A tryptophan sat in a glycine-rich loop of the target, an SRPBCC family protein from Bacteroidota. Beside it lay a leucine, and around them were a second loop, short stretches of strand and helices bearing acidic side chains. The binder was an 85-residue helical minibinder. All structures and binding outcomes here were computed, and none was measured in an experiment.

Target sequence: MEYFRIREVETTEEEIQQRLSLANLDELSTQIFNLDTPNGEEVAIGGLWGEFTLTRSTIKGGVRFTLLECPNALSWTVTTGYPPAPEALVVHMTINRQEIKPEFNEELEEFIEDHCECLEEFLSIVKLGSM

Starting binder: SEEQPRLFRKLFKMLREPRIDLEEIFRRIRDFLREYREMLRQPRQKLYMREMLRKFFNQLLKKSPPGDRERIERHYELFIEMLNQ

Predicted complex (target, then binder):
């Protein structure tokens, strides 16, 4: 199953890759949080569905986040600069199931919507010391 | 382990309802903190609960009428005190 959101946010591939870090997940979601400090591209997190190891990787257009121990292989990308929406923020979330309980679908929809809202707010803040 | 996610999945589901039942929300949290007191003494379990309570109450405040703010904040403080006992 796939979940897809497009938001009008002015940003760049480089800004996404630099600012969407594992160090402070509170700025990126109201539903996940750090349980430890990051170790490389991995960090222990908590969320609605329990504890996981969250990984981050750099991809063309931005970043990919993955829950390593998730039996549904929950993963999502945050990207910009490429078709079909090169001037927008694109969030694409996937799980490895074709059928899920309606309650779990509601939780996934809420998760991606919340993440987009947090990203819109986070990426709208200008970093004054970045020059 | 499974008990905390089970609680919060239910609580967040309650925030999706047209009318938020604050009494039931507070009762469920209070009963959980009492029933699972020993488990919640473990540092990782306590950290998870503290963070989930903070995130849940931030959403509860956003989705509740301004008139309920003080009541919600008082219960949050009570639950944090119960957690830290």
């Amino acid at each position: 199953m796939e979940y897809f959101r497009i938001r009008e946010v002015e940003t760049t591939e480089e800004e996404i890759q630099q600012r969407l870090s594992l160090a402070n997940l509170d700025e990126l979601s109201t539903q996940i949080f750090n349980l430890d400090t990051p170790n490389g591209e991995e960090v222990a997190i908590g969320g609605l569905w329990g504890e996981f190891t969250l990984t981050r990787s750099t991809i063309k257009g931005g970043v990919r986040f993955t829950l390593l121990e998730c039996p549904n292989a929950l993963s999502w990308t945050v990207t910009t600069g490429y078709p079909p929406a090169p001037e927008a923020l694109v969030v694409h979330m996937t799980i490895n199931r074709q059928e899920i309980k309606p309650e779990f679908n509601e939780e996934l929809e809420e998760f991606i919507e919340d993440h987009c809202e947090c990203l819109e707010e986070f990426l709208s803040i200008v970093k004054l010391g970045s020059m | 382990s499974e008990e905390q996610p089970r609680l919060f999945r239910k609580l967040f589901k309650m925030l999706r309802e047209p009318r938020i039942d604050l009494e039931e929300i507070f009762r469920r949290i209070r009963d959980f903190l009492r029933e699972y007191r020993e488990m919640l003494r473990q540092p990782r379990q306590k950290l998870y609960m503290r963070e989930m309570l903070r995130k849940f109450f931030n959403q509860l405040l956003k989705k509740s009428p301004p008139g309920d703010r003080e009541r919600i904040e008082r219960h949050y403080e009570l639950f944090i005190e119960m957690l830290n006992q």

Binder helix 1 lay against that tryptophan and leucine, target W49 and L48, and reached toward target E106, E107 and E110. Helix 3 covered target F33 and L35, with target D26 and E51 on its flanks. Each variant carried one or more swaps and was compared with the parent, the best design up to that point.

Introduced into the parent, R9A with K55L produced a large loss in predicted binding. In helix 1, R9 had rested on target L48 and W49 and formed a salt bridge with E107; alanine made no lasting contact. In helix 3, K55 had paired with target D26, hydrogen-bonded to the backbone of S29 and I32, and lain across T30, Q31 and F33. Leucine, which has no charge or side-chain donor, kept only Q31. Binder R54 also lost its bridge to target D26. Either swap could have caused the loss.

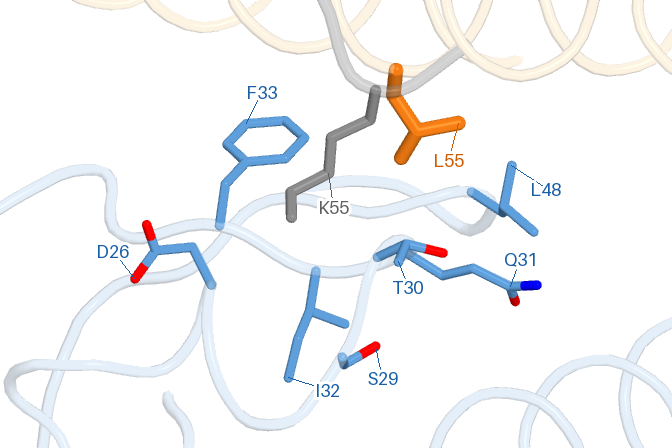
K55L near target D26 and S29 to F33, with the old side chain gray, the new one orange and target residues blue. The close-ups each come from a single predicted structure, whose polar contacts are dashed; the text goes by what most predictions agree on, which may be fewer bonds.

The variant with E51D and K55I, both in helix 3, was predicted to bind far less strongly than the parent. Binder D51 still touched target F33, without the close approach of like charges that the glutamate had made to D26. Isoleucine packed against target Q31 and F33 but gave up the lysine's polar contacts, and binder R54 again let go of D26. The shared pattern suggested that hydrophobic packing could not replace K55, although that swap was not isolated.

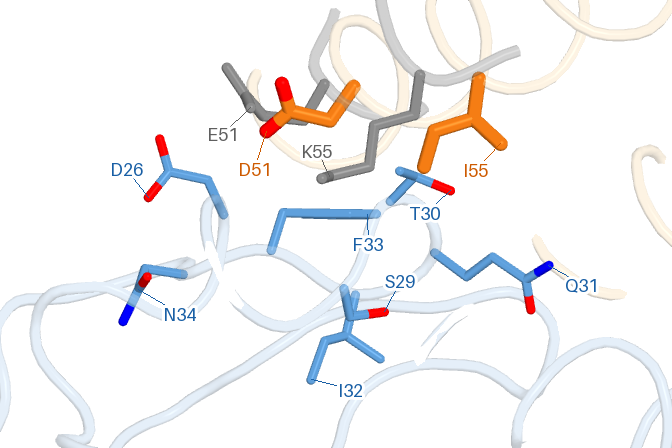
K55I and E51D with target D26 and S29 to N34.

Relative to the parent, K10E with E77D made a roughly equivalent binder in the model. Neither position, in helices 1 and 4 respectively, held a steady contact before or after, which probably explained why even a charge reversal was tolerated. The parent was kept.

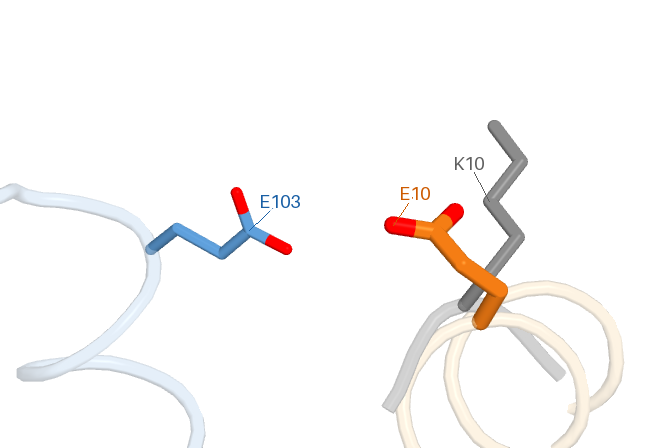
K10E with target E103.

For R9N, the prediction was greatly impaired binding. The short, neutral asparagine only grazed target L48 and E107, losing the salt bridge and the contact with W49. Polar contacts along binder helix 3 shifted as well. Arginine seemed suited here because its long stem could lie on the hydrophobic loop while its charged tip reached the acid.

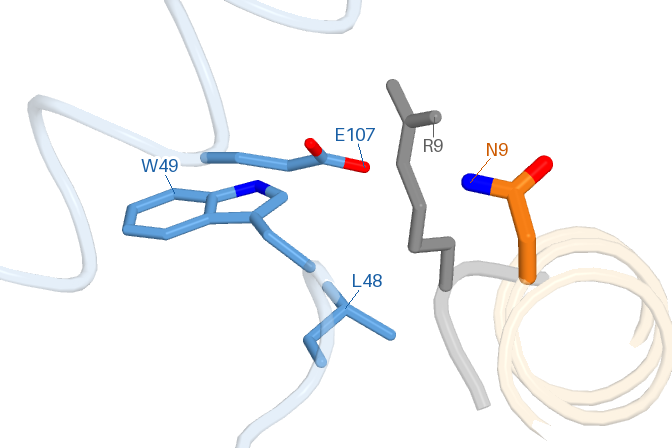
R9N with target L48, W49 and E107.

The F12Y form of the binder was predicted to grip the target more tightly, and it became the parent. In helix 1, tyrosine packed against target L48 just as phenylalanine had. Elsewhere, binder K13 settled against target E103, and binder R44 lost its packing on target E51. The added hydroxyl had no evident partner, so the contacts left the gain unexplained.

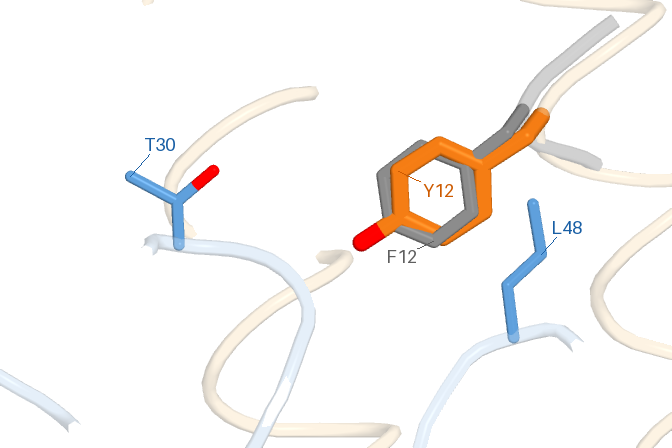
F12Y with target T30 and L48.

With K55E and Q59D in helix 3, the computed verdict on binding was much worse. The model could not place this variant reliably, so its contacts were unknown. Q59 had only brushed target T30, whereas K55 had bridged to D26 and bonded to the loop backbone. A carboxylate at 55 would be expected to repel that aspartate and could not donate to backbone carbonyls, though D59 may have contributed.

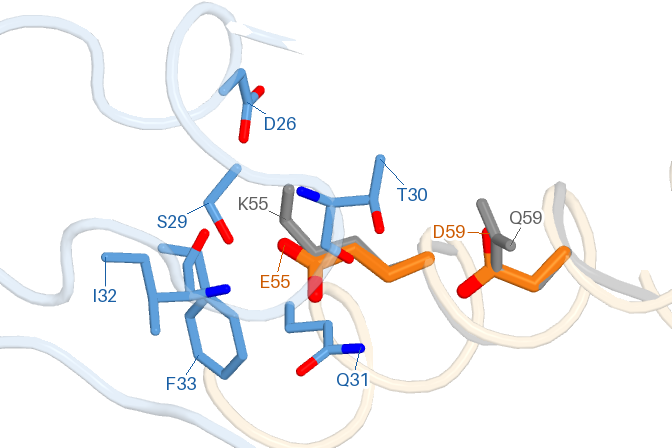
K55E and Q59D, laid onto the parent's pose, with target D26 and S29 to F33.

Placed in the parent, R9H produced a large drop in predicted binding. Histidine still packed against target L48 and W49, and it hydrogen-bonded to E107 and the L48 backbone. The salt bridge was gone, however, as was the contact of binder P5 with target W49. Histidine is mostly uncharged at neutral pH, so this result, like those for alanine and asparagine, pointed to a need for positive charge with sufficient reach.

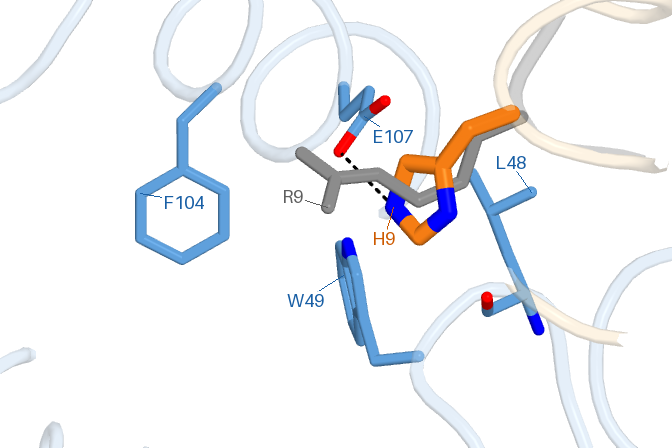
R9H with target L48, W49, F104 and E107.

The variant carrying R44K and Y48D was expected to bind much less strongly than the parent, and the model found no trustworthy pose for it. In the parent's helix 3, R44 had lain on target L35 and bridged to D36 and E51. Y48 had spread over target F33, L35, G46, G50 and E51, bonding to the backbone of G47 and G50. Glycines leave backbone exposed, which suits a flat ring with a hydroxyl. Since lysine preserved the charge at 44, trading that ring for an acid was the likelier cause, though this remained an inference.

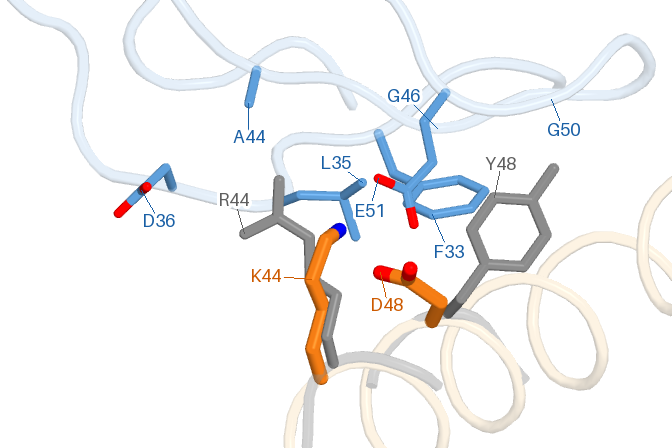
Y48D and R44K, laid onto the parent's pose, with target F33, L35, D36, A44, G46, G50 and E51.

R16Q, in helix 1, made the design about as good a predicted binder as the parent. Arginine had formed salt bridges with target E106 and E110, while glutamine scarcely reached E110. Such bridges may be worth little when water competes for them, and new backbone hydrogen bonds from binder R9 and Y12 may have compensated. The swap was not kept.

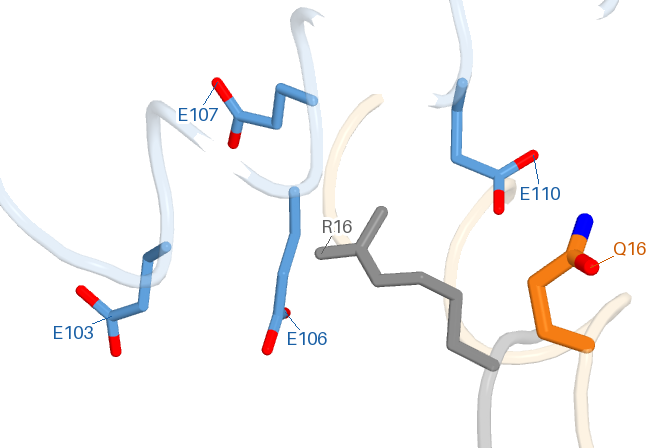
R16Q with target E103, E106, E107 and E110.

The model's result for Q59N was essentially unaltered binding. Asparagine hydrogen-bonded to target T30, which glutamine had only skimmed, while binder K13 lost its packing on target E103. An extra hydrogen bond brought no net advantage, and the parent stayed.

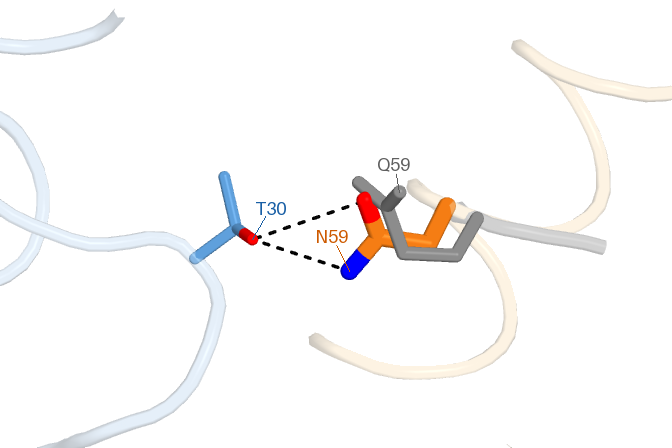
Q59N with target T30.

The Q59E form was computed to hold the target about as tightly as the parent, and was also set aside. Glutamate packed against target T30, firming up glutamine's faint contact. Because an acid was tolerated at 59, K55E became the stronger suspect in the earlier pairing with Q59D.

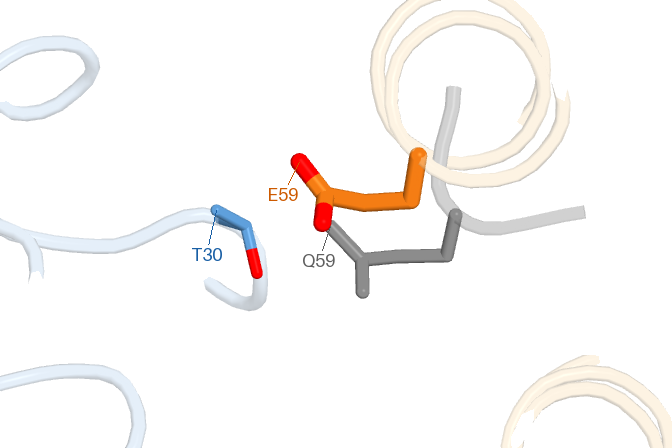
Q59E with target T30.

For K13N with R44W, the verdict was sharply worsened binding in the prediction. In helix 1, K13 had packed and paired with target E103, and asparagine made no stable contact. Tryptophan at 44 lay against target L35, A44 and E51 and hydrogen-bonded to E51, but it could not reproduce the arginine's salt bridges to D36 and E51.

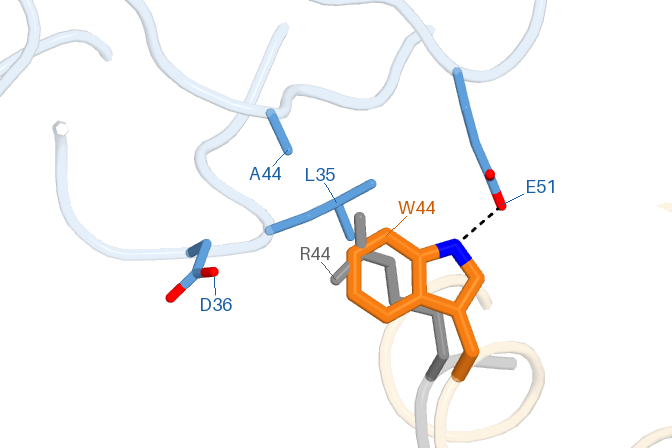
R44W with target L35, D36, A44 and E51.

Introduced alone, K13N produced no appreciable change in predicted binding and was not adopted. The salt bridge to target E103 gave way to a glancing contact, apparently at little cost. That implicated R44W in the preceding loss and suggested that added packing at 44 was a poor exchange for positive charge.

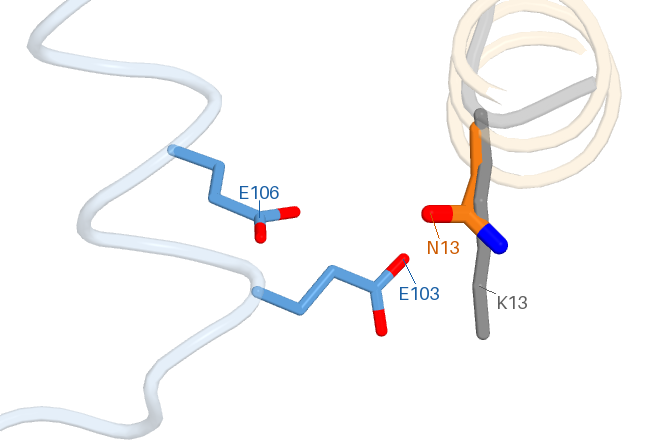
K13N with target E103 and E106.

The variant with F8H and Y12T, both in helix 1, was predicted to bind more strongly and became the parent. F8 had hardly touched target L48, whereas histidine packed against Q31, G47 and L48 and hydrogen-bonded to the G47 backbone. Threonine kept the contact with target L48, so a ring was not required at 12. Binder R9 and R44 also gained backbone hydrogen bonds, to target L48 and L35 respectively. The polar ring of H8 plausibly suited the exposed loop backbone, but neither swap was tested alone.

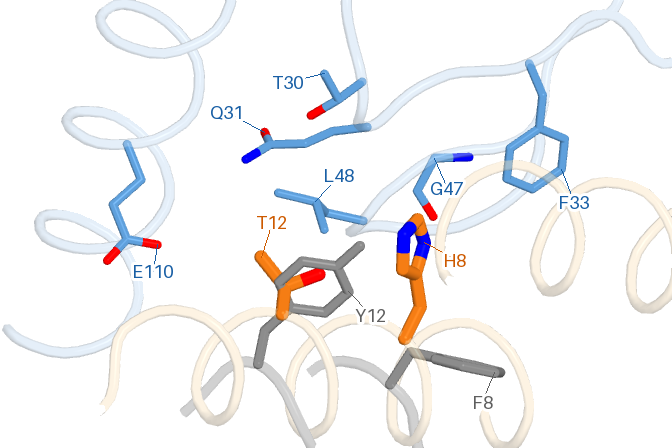
F8H and Y12T with target T30, Q31, F33, G47, L48 and E110.

Relative to this parent, R44N with Y48K made a far poorer binder in the model. Asparagine lost the arginine's hold on target L35, D36 and E51. Lysine at 48 touched target L35 and bridged to E51, but abandoned the tyrosine's contacts with F33 and the glycine loop. Binder H8 also lost its bond to target G47. A relocated salt bridge did not appear to make up for the missing arginine and ring.

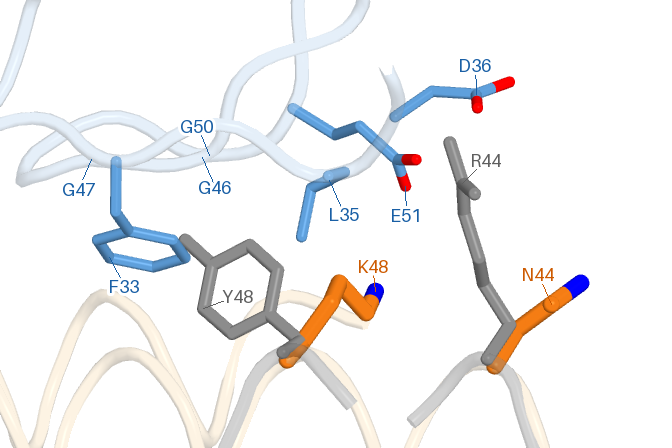
Y48K and R44N with target F33, L35, D36, G46, G47, G50 and E51.

For R16A, the model returned little change in binding, and the parent was retained. Alanine gave up the bridges to target E106 and E110 and made no steady contact of its own. In agreement with R16Q, this suggested that these ion pairs were dispensable.

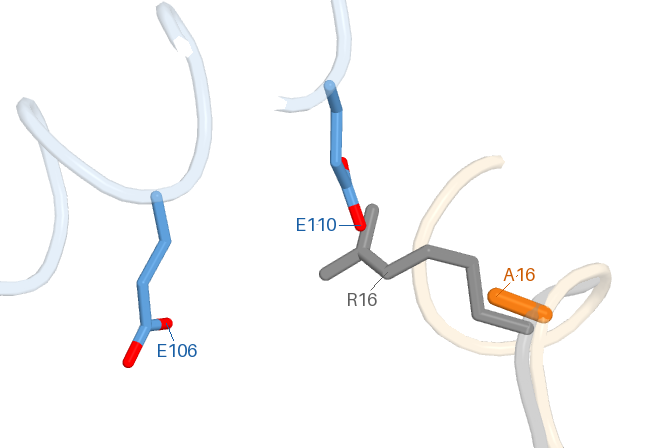
R16A with target E106 and E110.

The best design overall differed from the start by F8H and F12T, the latter reached through tyrosine. It was predicted to bind far better than the starting binder, with a confidently modelled interface.

Final binder: SEEQPRLHRKLTKMLREPRIDLEEIFRRIRDFLREYREMLRQPRQKLYMREMLRKFFNQLLKKSPPGDRERIERHYELFIEMLNQ

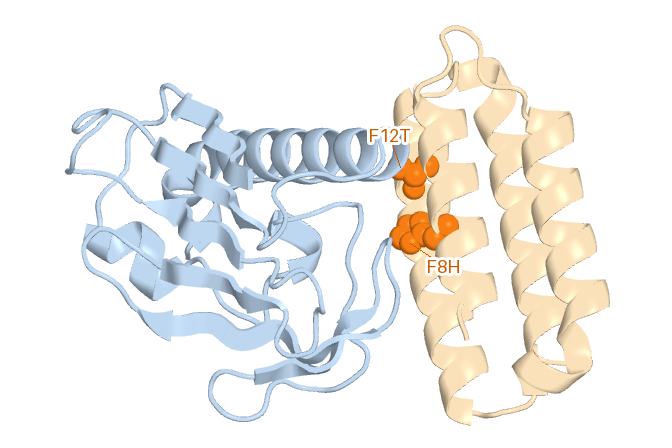
The final complex, with the target pale blue, the binder pale orange and side chains that differ from the start as orange spheres.

The predictions favored a binder that covered the target's loops, bonded to their backbone and met selected acids with long, positive side chains. The clearest case was binder R9, spanning target L48 and E107. They also favored binder R44 beside target D36 and E51, K55 between target D26 and the neighboring loop, and Y48 over target F33 and the glycines, although those positions were only changed alongside others. Histidine at 8 with threonine at 12 was the preferred pairing around target L48. Binder P5, L47, M52 and R54 made contacts but were never varied, while positions 10, 13, 16, 59 and 77 tolerated change.

The changes to avoid, by these predictions, were neutral residues at 9 or 44, hydrophobic or acidic residues at 55, and charged replacements for the ring at 48. Counting salt bridges was a poor guide, since those to target E103, E106 and E110 could go at little computed cost, while the favored ones came from side chains that also lay along the target's loops.